A nanobody against the prophage LambdaBa04 DNA-binding protein

The nanobody covered a mostly helical surface of the prophage LambdaBa04 DNA-binding protein, where tyrosines lay beside acidic side chains, together with a neighbouring loop and the target's amino-terminal tail. The structures were computed, as was every verdict on whether a change helped, hurt or made no difference to binding, and nothing was measured.

Target sequence: MNDRLNPRQASRFAFLLKQKRKERKLSQEKLAAKLGYSRYLIAQWEKEESVPNIYNVEDICTYFAFPADIILGSRA

Starting nanobody: EVQLVESGGGLVQPGGSLTLSCAASGFTISNRIMAWYRQAPGKKRELVAGISIFGGKRYMDSVKGRFTISRDNAKNSVYLQMNSLRAEDTAVYYCAAVRPGGSPSFDDLAYWGQGTLVTVSS

Here is the predicted structure of the unmutated complex.
């Protein structure tokens, strides 16, 4: 069972991640430190060079307090 | 030095319960996806449960409703509560820390323990 995002979901994730990060005035490095990721990984997600998994989405959504459905869509 | 040490395994009757514990040392679990795997003799290791950094929980289908993963970052520990145990749950259970940004479904493990044996026998 694949828990990685499809390309459309990955694009939504990249957009919202960058938007929410900048709203809080967080560098990629600072956000990465709070979440336990490398800053390289945050950068890759925002450039869509790496595909996030569902655990990554859940934690980002929890950290920034918005529903995961915005990224995943309503159709399971 | 990095260690994950599982405990709480043992012999239990079908329908019984066990609580597995996993104590981490040499690193903090607070910023890691953590997971429990199990492996029965002659079978592939399978992901039993995963828990995200902020407590999102996922389970393999056959254990949903029976098993509960949890974390206690202050004690640097992860737990697996196993209820309504069945013979097919017999396996060595491993605690694992996922590599930053990795997925437990793709075996991106940074560290894992030696395992604790759970035997469910009639």
């Amino acid at each position: 069972m694949n828990d990685r995002l499809n390309p459309r979901q990955a694009s939504r994730f990249a957009f919202l991640l960058k938007q929410k990060r900048k709203e809080r005035k967080l560098s990629q490095e600072k956000l990465a430190a709070k979440l336990g990721y490398s800053r390289y990984l945050i950068a890759q997600w925002e450039k869509e060079e790496s595909v996030p998994n569902i655990y990554n989405v859940e934690d980002i959504c929890t950290y920034f307090a918005f529903p995961a459905d915005i990224i995943l869509g309503s159709r399971a | 030095e990095v260690q994950l040490v599982e405990s709480g395994g043992g012999l239990v009757q079908p329908g019984g319960s066990l609580t597995l514990s996993c104590a981490a040392s040499g690193f903090t679990i607070s910023n890691r996806i953590m997971a429990w795997y199990r492996q029965a003799p002659g079978k592939k290791r399978e992901l039993v449960a995963g828990i995200s950094i902020f407590g999102g929980k996922r389970y393999m289908d056959s254990v949903k409703g029976r098993f509960t993963i949890s974390r206690d970052n202050a004690k640097n520990s992860v737990y697996l509560q196993m209820n309504s145990l069945r013979a097919e749950d017999t396996a060595v259970y491993y605690c694992a820390a996922v590599r930053p940004g990795g997925s437990p479904s793709f075996d991106d493990l940074a560290y894992w323990g030696q395992g604790t044996l759970v035997t469910v026998s009639s």

Residues are numbered sequentially along each chain, not by an antibody scheme. In the starting model, binder Ile33 in CDR1, Ser52 and Arg58 in CDR2, and Pro104 in CDR3 gathered around target Tyr55. CDR2 also hydrogen-bonded to target Asp59, while CDR3 ran past target Asn53 to reach Asn2, Asp3 and Arg4 of the tail.

Mutant 1. Changing isoleucine 51 to valine and arginine 58 to valine, both in CDR2, gave a design that ranked worse than the start. Binder Ile51 had only grazed target Tyr55, whereas Arg58 had lain against target Ile54 and Tyr55 and formed a salt bridge with Glu58. The mutant could not be placed reliably on the target. A valine at 58 may have been too short to cover that patch, but the two changes were not separated, and neither was kept.

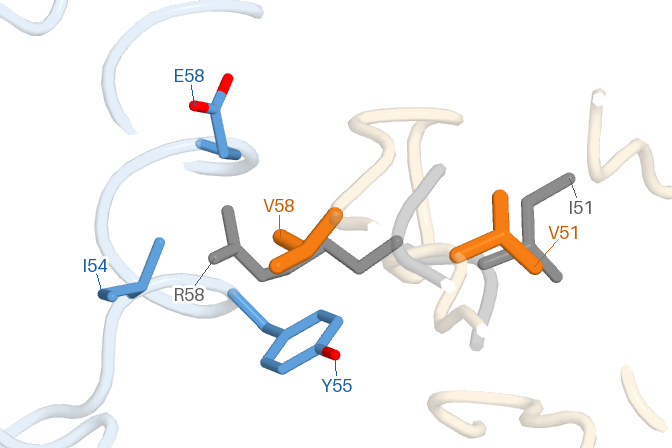
Arginine 58 to valine and isoleucine 51 to valine beside target Ile54, Tyr55 and Glu58, with old side chains gray, new ones orange and target residues blue. Dashes in these pictures mark polar contacts in a single prediction; the discussion ignores those that don't recur across predictions.

Mutant 2. With serine 52 changed to phenylalanine in CDR2 and glycine 102 to serine in CDR3, the nanobody was predicted to bind far more weakly. Ser52 had rested against target Tyr55 and hydrogen-bonded to Asp59, and the Gly102 backbone had bonded to target Asn53. No dependable complex emerged. Phenylalanine adds bulk and has no hydroxyl, and serine restricts a backbone more than glycine does, so either could have been responsible.

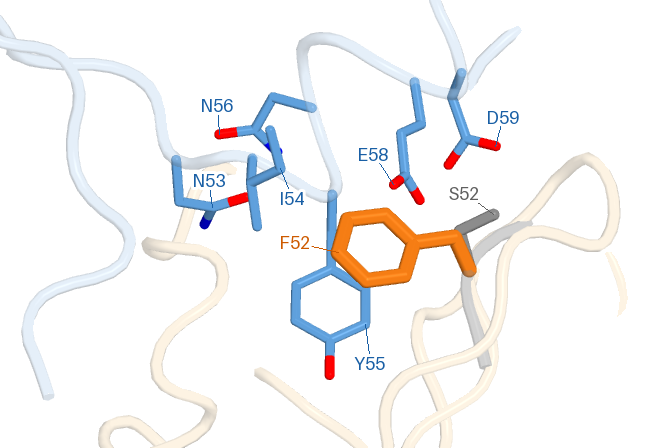
Serine 52 to phenylalanine, laid onto the earlier design's pose, near target Tyr55, Glu58 and Asp59.

Mutant 3. Arginine 58 to methionine, made alone, ranked about the same as the start, which remained the best design so far. Methionine preserved the contact with target Ile54 and Tyr55 but gave up the salt bridge to Glu58. This suggested that the long nonpolar stem of arginine mattered more here than its charge.

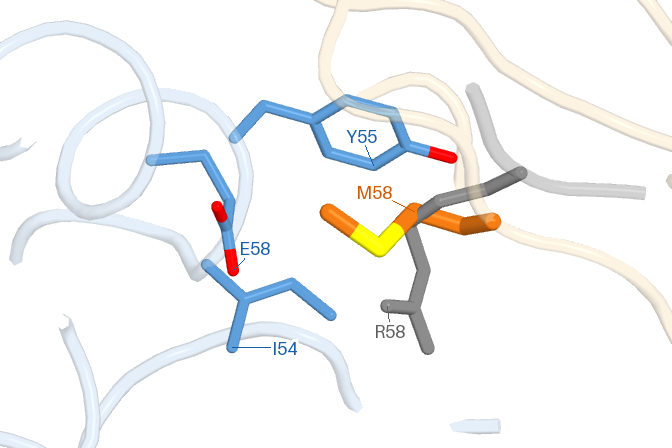
Arginine 58 to methionine, with target Ile54, Tyr55 and Glu58.

Mutant 4. Glycine 101 to threonine in CDR3 ranked far worse. The glycine had only brushed target Leu41, Trp45, Asn53 and Asn56, and the mutant had no convincing binding position. Such light contacts did not explain the loss, though the loop may have needed glycine's flexibility or had no room for a branched side chain.

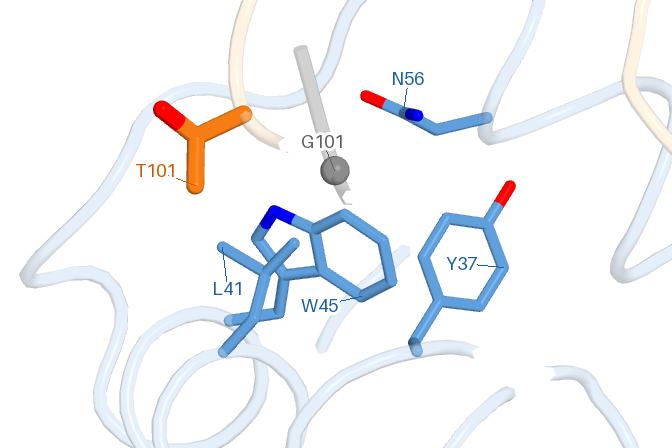
Glycine 101 to threonine among target Tyr37, Leu41, Trp45 and Asn56.

Mutant 5. Serine 52 to leucine with isoleucine 53 to asparagine was predicted to bind much worse. Binder Ile53 had leaned on target Tyr37, and its backbone had joined Ser52 in hydrogen-bonding to target Asp59. The new contacts could not be established. The pair removed a hydroxyl beside a carboxylate and put a polar amide where a hydrocarbon had met an aromatic ring, both plausible costs.

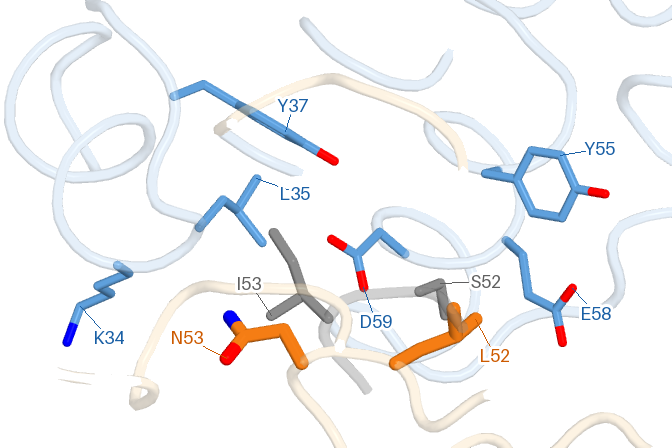
Serine 52 to leucine and isoleucine 53 to asparagine, near target Tyr37, Tyr55 and Asp59.

Mutant 6. Changing serine 103 to leucine in CDR3 made predicted binding far weaker. The serine had hydrogen-bonded to target Asp3 and touched target Asn53, while the mutant settled into no trustworthy arrangement. A larger, nonpolar side chain probably fitted poorly between those polar residues.

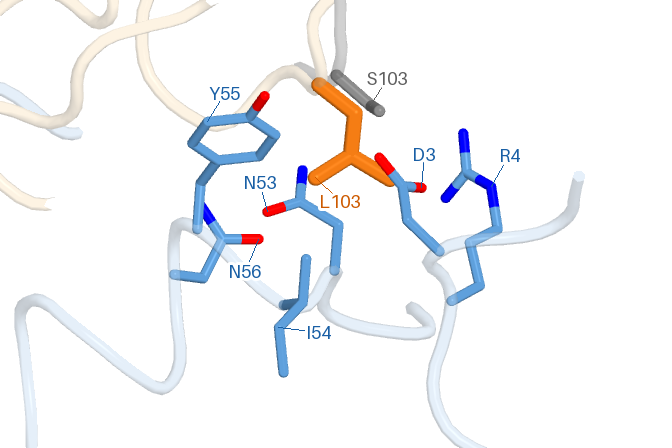
Serine 103 to leucine, laid onto the earlier design's pose, with target Asp3, Arg4 and Asn53.

Mutant 7. Phenylalanine 54 to leucine in CDR2 was predicted to bind more tightly, and this became the best design so far. The ring had contacted target Leu35, Asp59, Thr62 and Tyr63. Leucine kept the backbone hydrogen bond to Asp59 and lay against Asp59 and Tyr63 only. The reduced contact did not itself explain the gain, but a smaller hydrophobic side chain may have let the loop sit more comfortably on the helix.

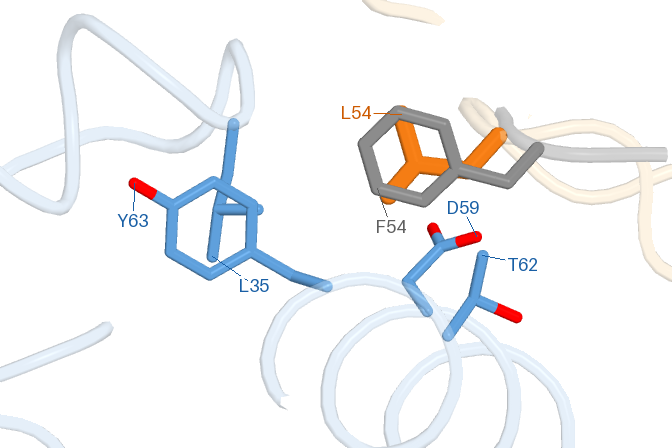
Phenylalanine 54 to leucine beside target Leu35, Asp59, Thr62 and Tyr63.

Mutant 8. Serine 52 to asparagine and serine 103 to leucine, added to the Leu54 design, ranked far below it. In that design Ser52 still met target Tyr55 and Asp59, and Ser103 lay against target Asn53. The mutant's position on the target was uncertain. Since Leu103 had already been damaging alone, the result said little about asparagine at 52.

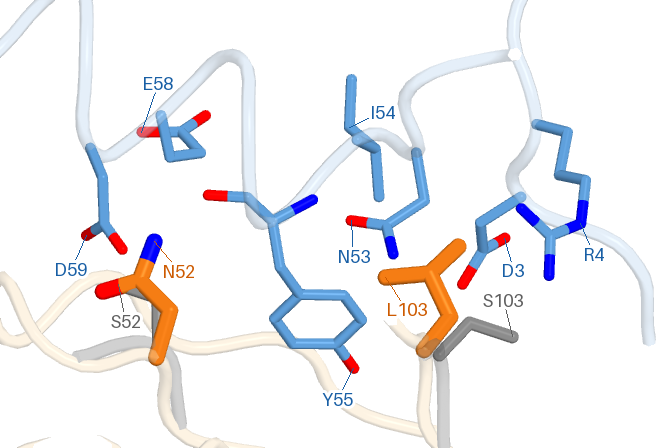
Serine 52 to asparagine and serine 103 to leucine, laid onto the earlier design's pose, with target Asp3, Asn53, Tyr55 and Asp59.

Mutant 9. A pair of CDR3 changes, glycine 101 to tyrosine and proline 104 to aspartate, was predicted to bind far worse. Gly101 had been in slight contact with target Leu41, and Pro104 had sat against target Tyr55. No reliable model of the new interface was obtained. Tyrosine may have repeated the trouble with threonine at 101, and aspartate replaced a rigid nonpolar ring with a charge, but their shares were unknown.

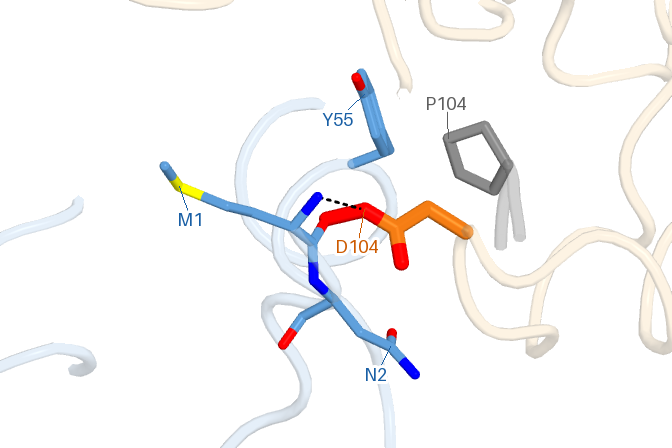
Proline 104 to aspartate, with target Met1, Asn2 and Tyr55.

Mutant 10. On its own, serine 52 to glutamine ranked far worse than the best design so far. The serine's contacts with target Tyr55 and Asp59 gave way to an ill-defined complex. Glutamine can also donate hydrogen bonds, so polarity was evidently not enough, and the site seemed to require a short side chain.

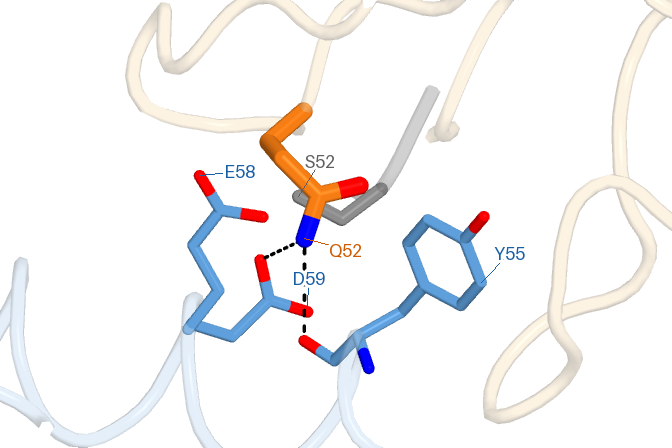
Serine 52 to glutamine beside target Tyr55, Glu58 and Asp59.

Mutant 11. Isoleucine 53 to methionine together with glycine 101 to valine was predicted to bind much more weakly. Binder Ile53 had rested on target Tyr37 and Gly101 had skimmed target Leu41, but their replacements could not be located with confidence. Valine is branched like the threonine tried at 101 and could have accounted for the loss, leaving methionine's effect unresolved.

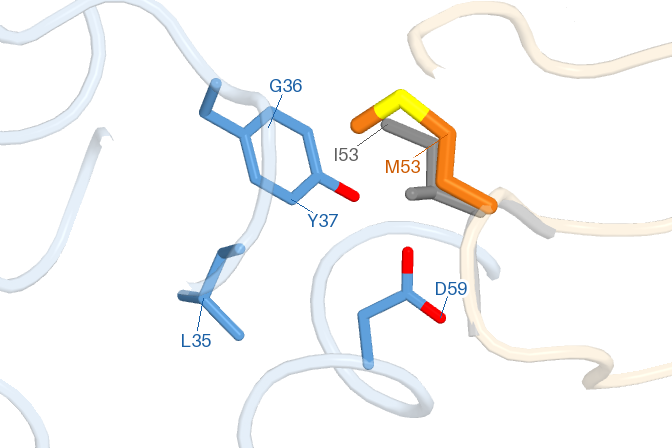
Isoleucine 53 to methionine near target Leu35, Gly36, Tyr37 and Asp59.

Mutant 12. Phenylalanine 106 to glutamate in CDR3 ranked better and was carried forward with Leu54. Although Phe106 had touched target Asn2 and Arg4 at the start, it had no consistent partner in the Leu54 design. Glutamate lay along target Arg4 and formed a salt bridge with it. That pairing apparently outweighed both the nearby negative charge of target Asp3 and the loss of contact between binder Ser103 and target Asn53.

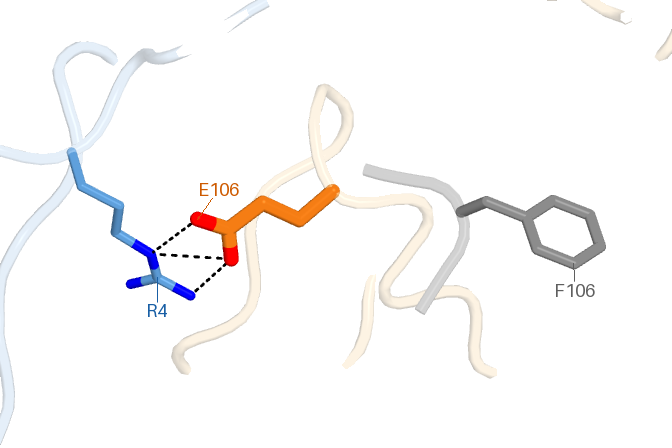
Phenylalanine 106 to glutamate beside target Arg4, with the old binder laid onto the new pose.

Mutant 13. With isoleucine 53 changed to leucine in CDR2 and serine 105 to tryptophan in CDR3, the nanobody was predicted to bind better, and both changes entered the best design so far. Leu53 retained the contact with target Tyr37 and the backbone bond to Asp59, and also reached Gly36. Ser105 had touched and hydrogen-bonded to target Asp3, whereas tryptophan spread over Met1, Asn2 and Asp3 and bonded to the Met1 backbone. Binder Leu54 also gained contact with target Thr62. The broader coverage probably helped, though neither change could be credited separately.

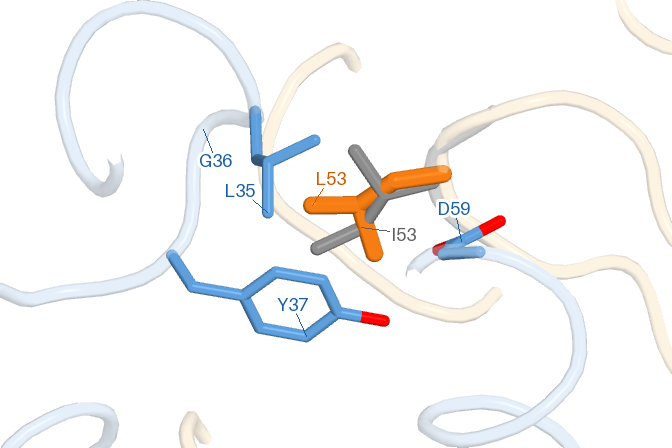
Isoleucine 53 to leucine, with target Leu35, Gly36, Tyr37 and Asp59.

Mutant 14. Serine 52 to tyrosine was predicted to bind far more weakly. The serine had still been tucked against target Tyr55 and bonded to Asp59, and the mutant yielded no credible complex. Tyrosine carries its hydroxyl at the far end of a large ring, so, as with glutamine, size was the likely problem.

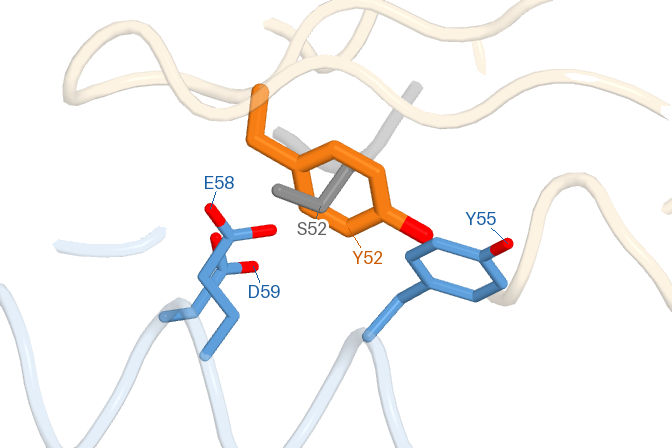
Serine 52 to tyrosine near target Tyr55, Glu58 and Asp59.

Mutant 15. In CDR1, asparagine 31 to leucine with isoleucine 33 to valine ranked far worse. Asn31 had contacted target Gly36, and Ile33 had pressed against target Tyr55. With the mutant's placement unresolved, the loss of a polar amide could not be distinguished from the shortening of a hydrophobic side chain.

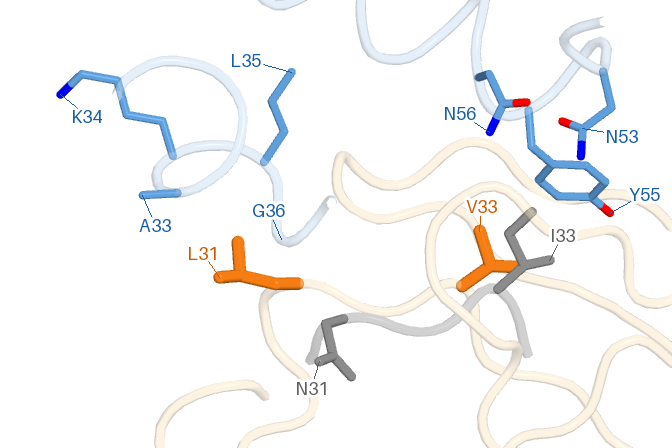
Asparagine 31 to leucine and isoleucine 33 to valine, near target Leu35, Gly36 and Tyr55.

Mutant 16. Changing leucine 53 to arginine gave a nanobody predicted to bind much worse. Leucine had covered target Gly36 and Tyr37 while its backbone bonded to Asp59, and arginine produced no well-defined binding mode. Despite the acidic residue nearby, this spot appeared to prefer a compact hydrophobic side chain to a long, charged one.

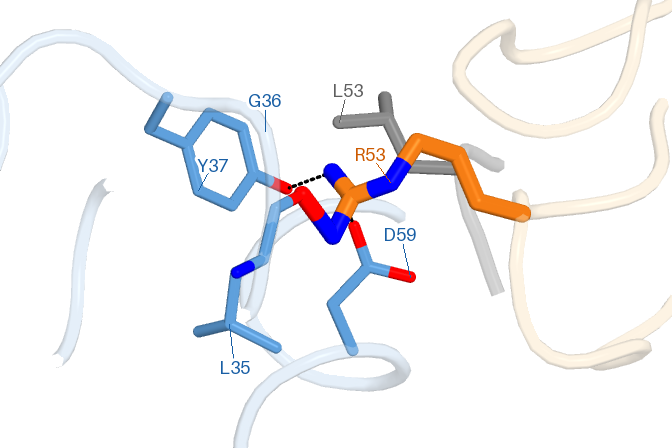
Leucine 53 to arginine beside target Leu35, Gly36, Tyr37 and Asp59.

Mutant 17. Isoleucine 33 to valine, this time alone, ranked far worse. Valine still touched target Tyr55, but the backbone hydrogen bond from binder Gly101 to target Arg4 disappeared, and binder Glu106 no longer lay close to target Asp3. Removing a single carbon may have loosened the fit at Tyr55 and shifted CDR3. This change could have explained mutant 15 without any harm from Leu31.

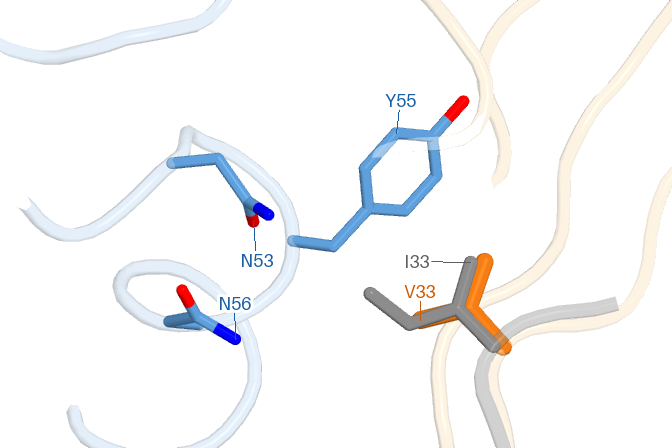
Isoleucine 33 to valine, with target Asn53, Tyr55 and Asn56.

Mutant 18. Glycine 50 to alanine in CDR2 was predicted to bind far more weakly. Glycine had scarcely reached target Tyr55, whereas alanine sat directly against it. The extra contact was therefore no advantage, perhaps because the methyl group took up space that the tyrosine needed.

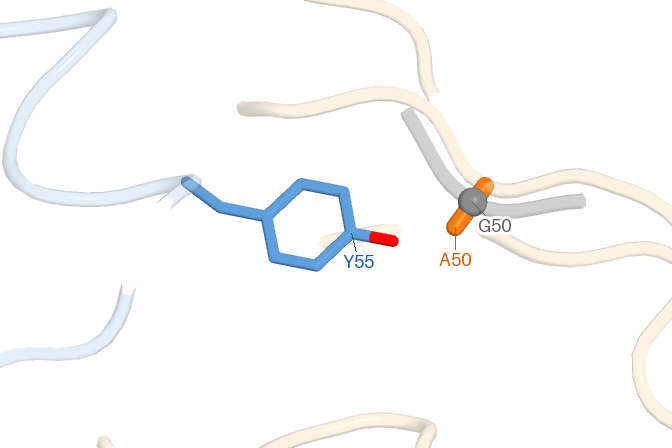
Glycine 50 to alanine beside target Tyr55.

The best design overall was mutant 13, which combined isoleucine 53 to leucine, phenylalanine 54 to leucine, serine 105 to tryptophan and phenylalanine 106 to glutamate. It ranked far better than the start, and its interface was predicted with confidence.

Final nanobody: EVQLVESGGGLVQPGGSLTLSCAASGFTISNRIMAWYRQAPGKKRELVAGISLLGGKRYMDSVKGRFTISRDNAKNSVYLQMNSLRAEDTAVYYCAAVRPGGSPWEDDLAYWGQGTLVTVSS

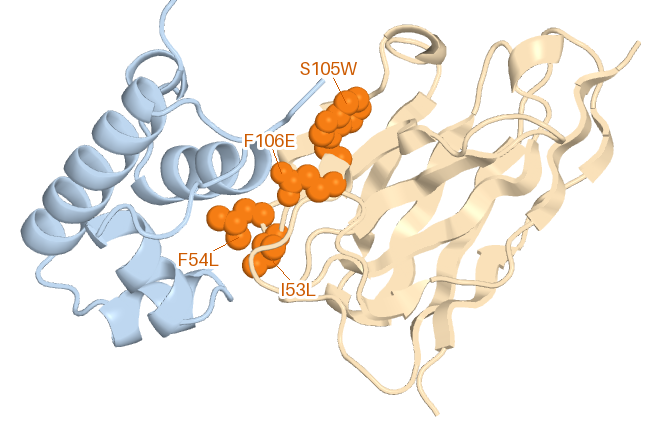
The whole final complex, with the target pale blue, the binder pale orange and the side chains that differ from the start as orange spheres.

Taken together, the predictions favored a close fit around target Tyr55 and Asp59. On the binder, that meant glycine at 50, the full length of isoleucine at 33, and a small hydrogen-bonding serine at 52. Pro104 also lined this site, though it was never changed alone. Position 58 accepted arginine or methionine, so its salt bridge seemed dispensable. Leucines suited 53 and 54, where the backbone bonded to target Asp59 and the side chains covered the adjoining loop and helix.

Along the target's tail, the predictions favored a binder with glycine at 101, serine at 103 and glutamate at 106, which joined binder Asp108 in pairing with target Arg4. Tryptophan at 105 was favored in combination with Leu53. The changes to avoid, by the same predictions, were larger side chains at 50, 52 or 101, a shorter one at 33, arginine at 53 and leucine at 103.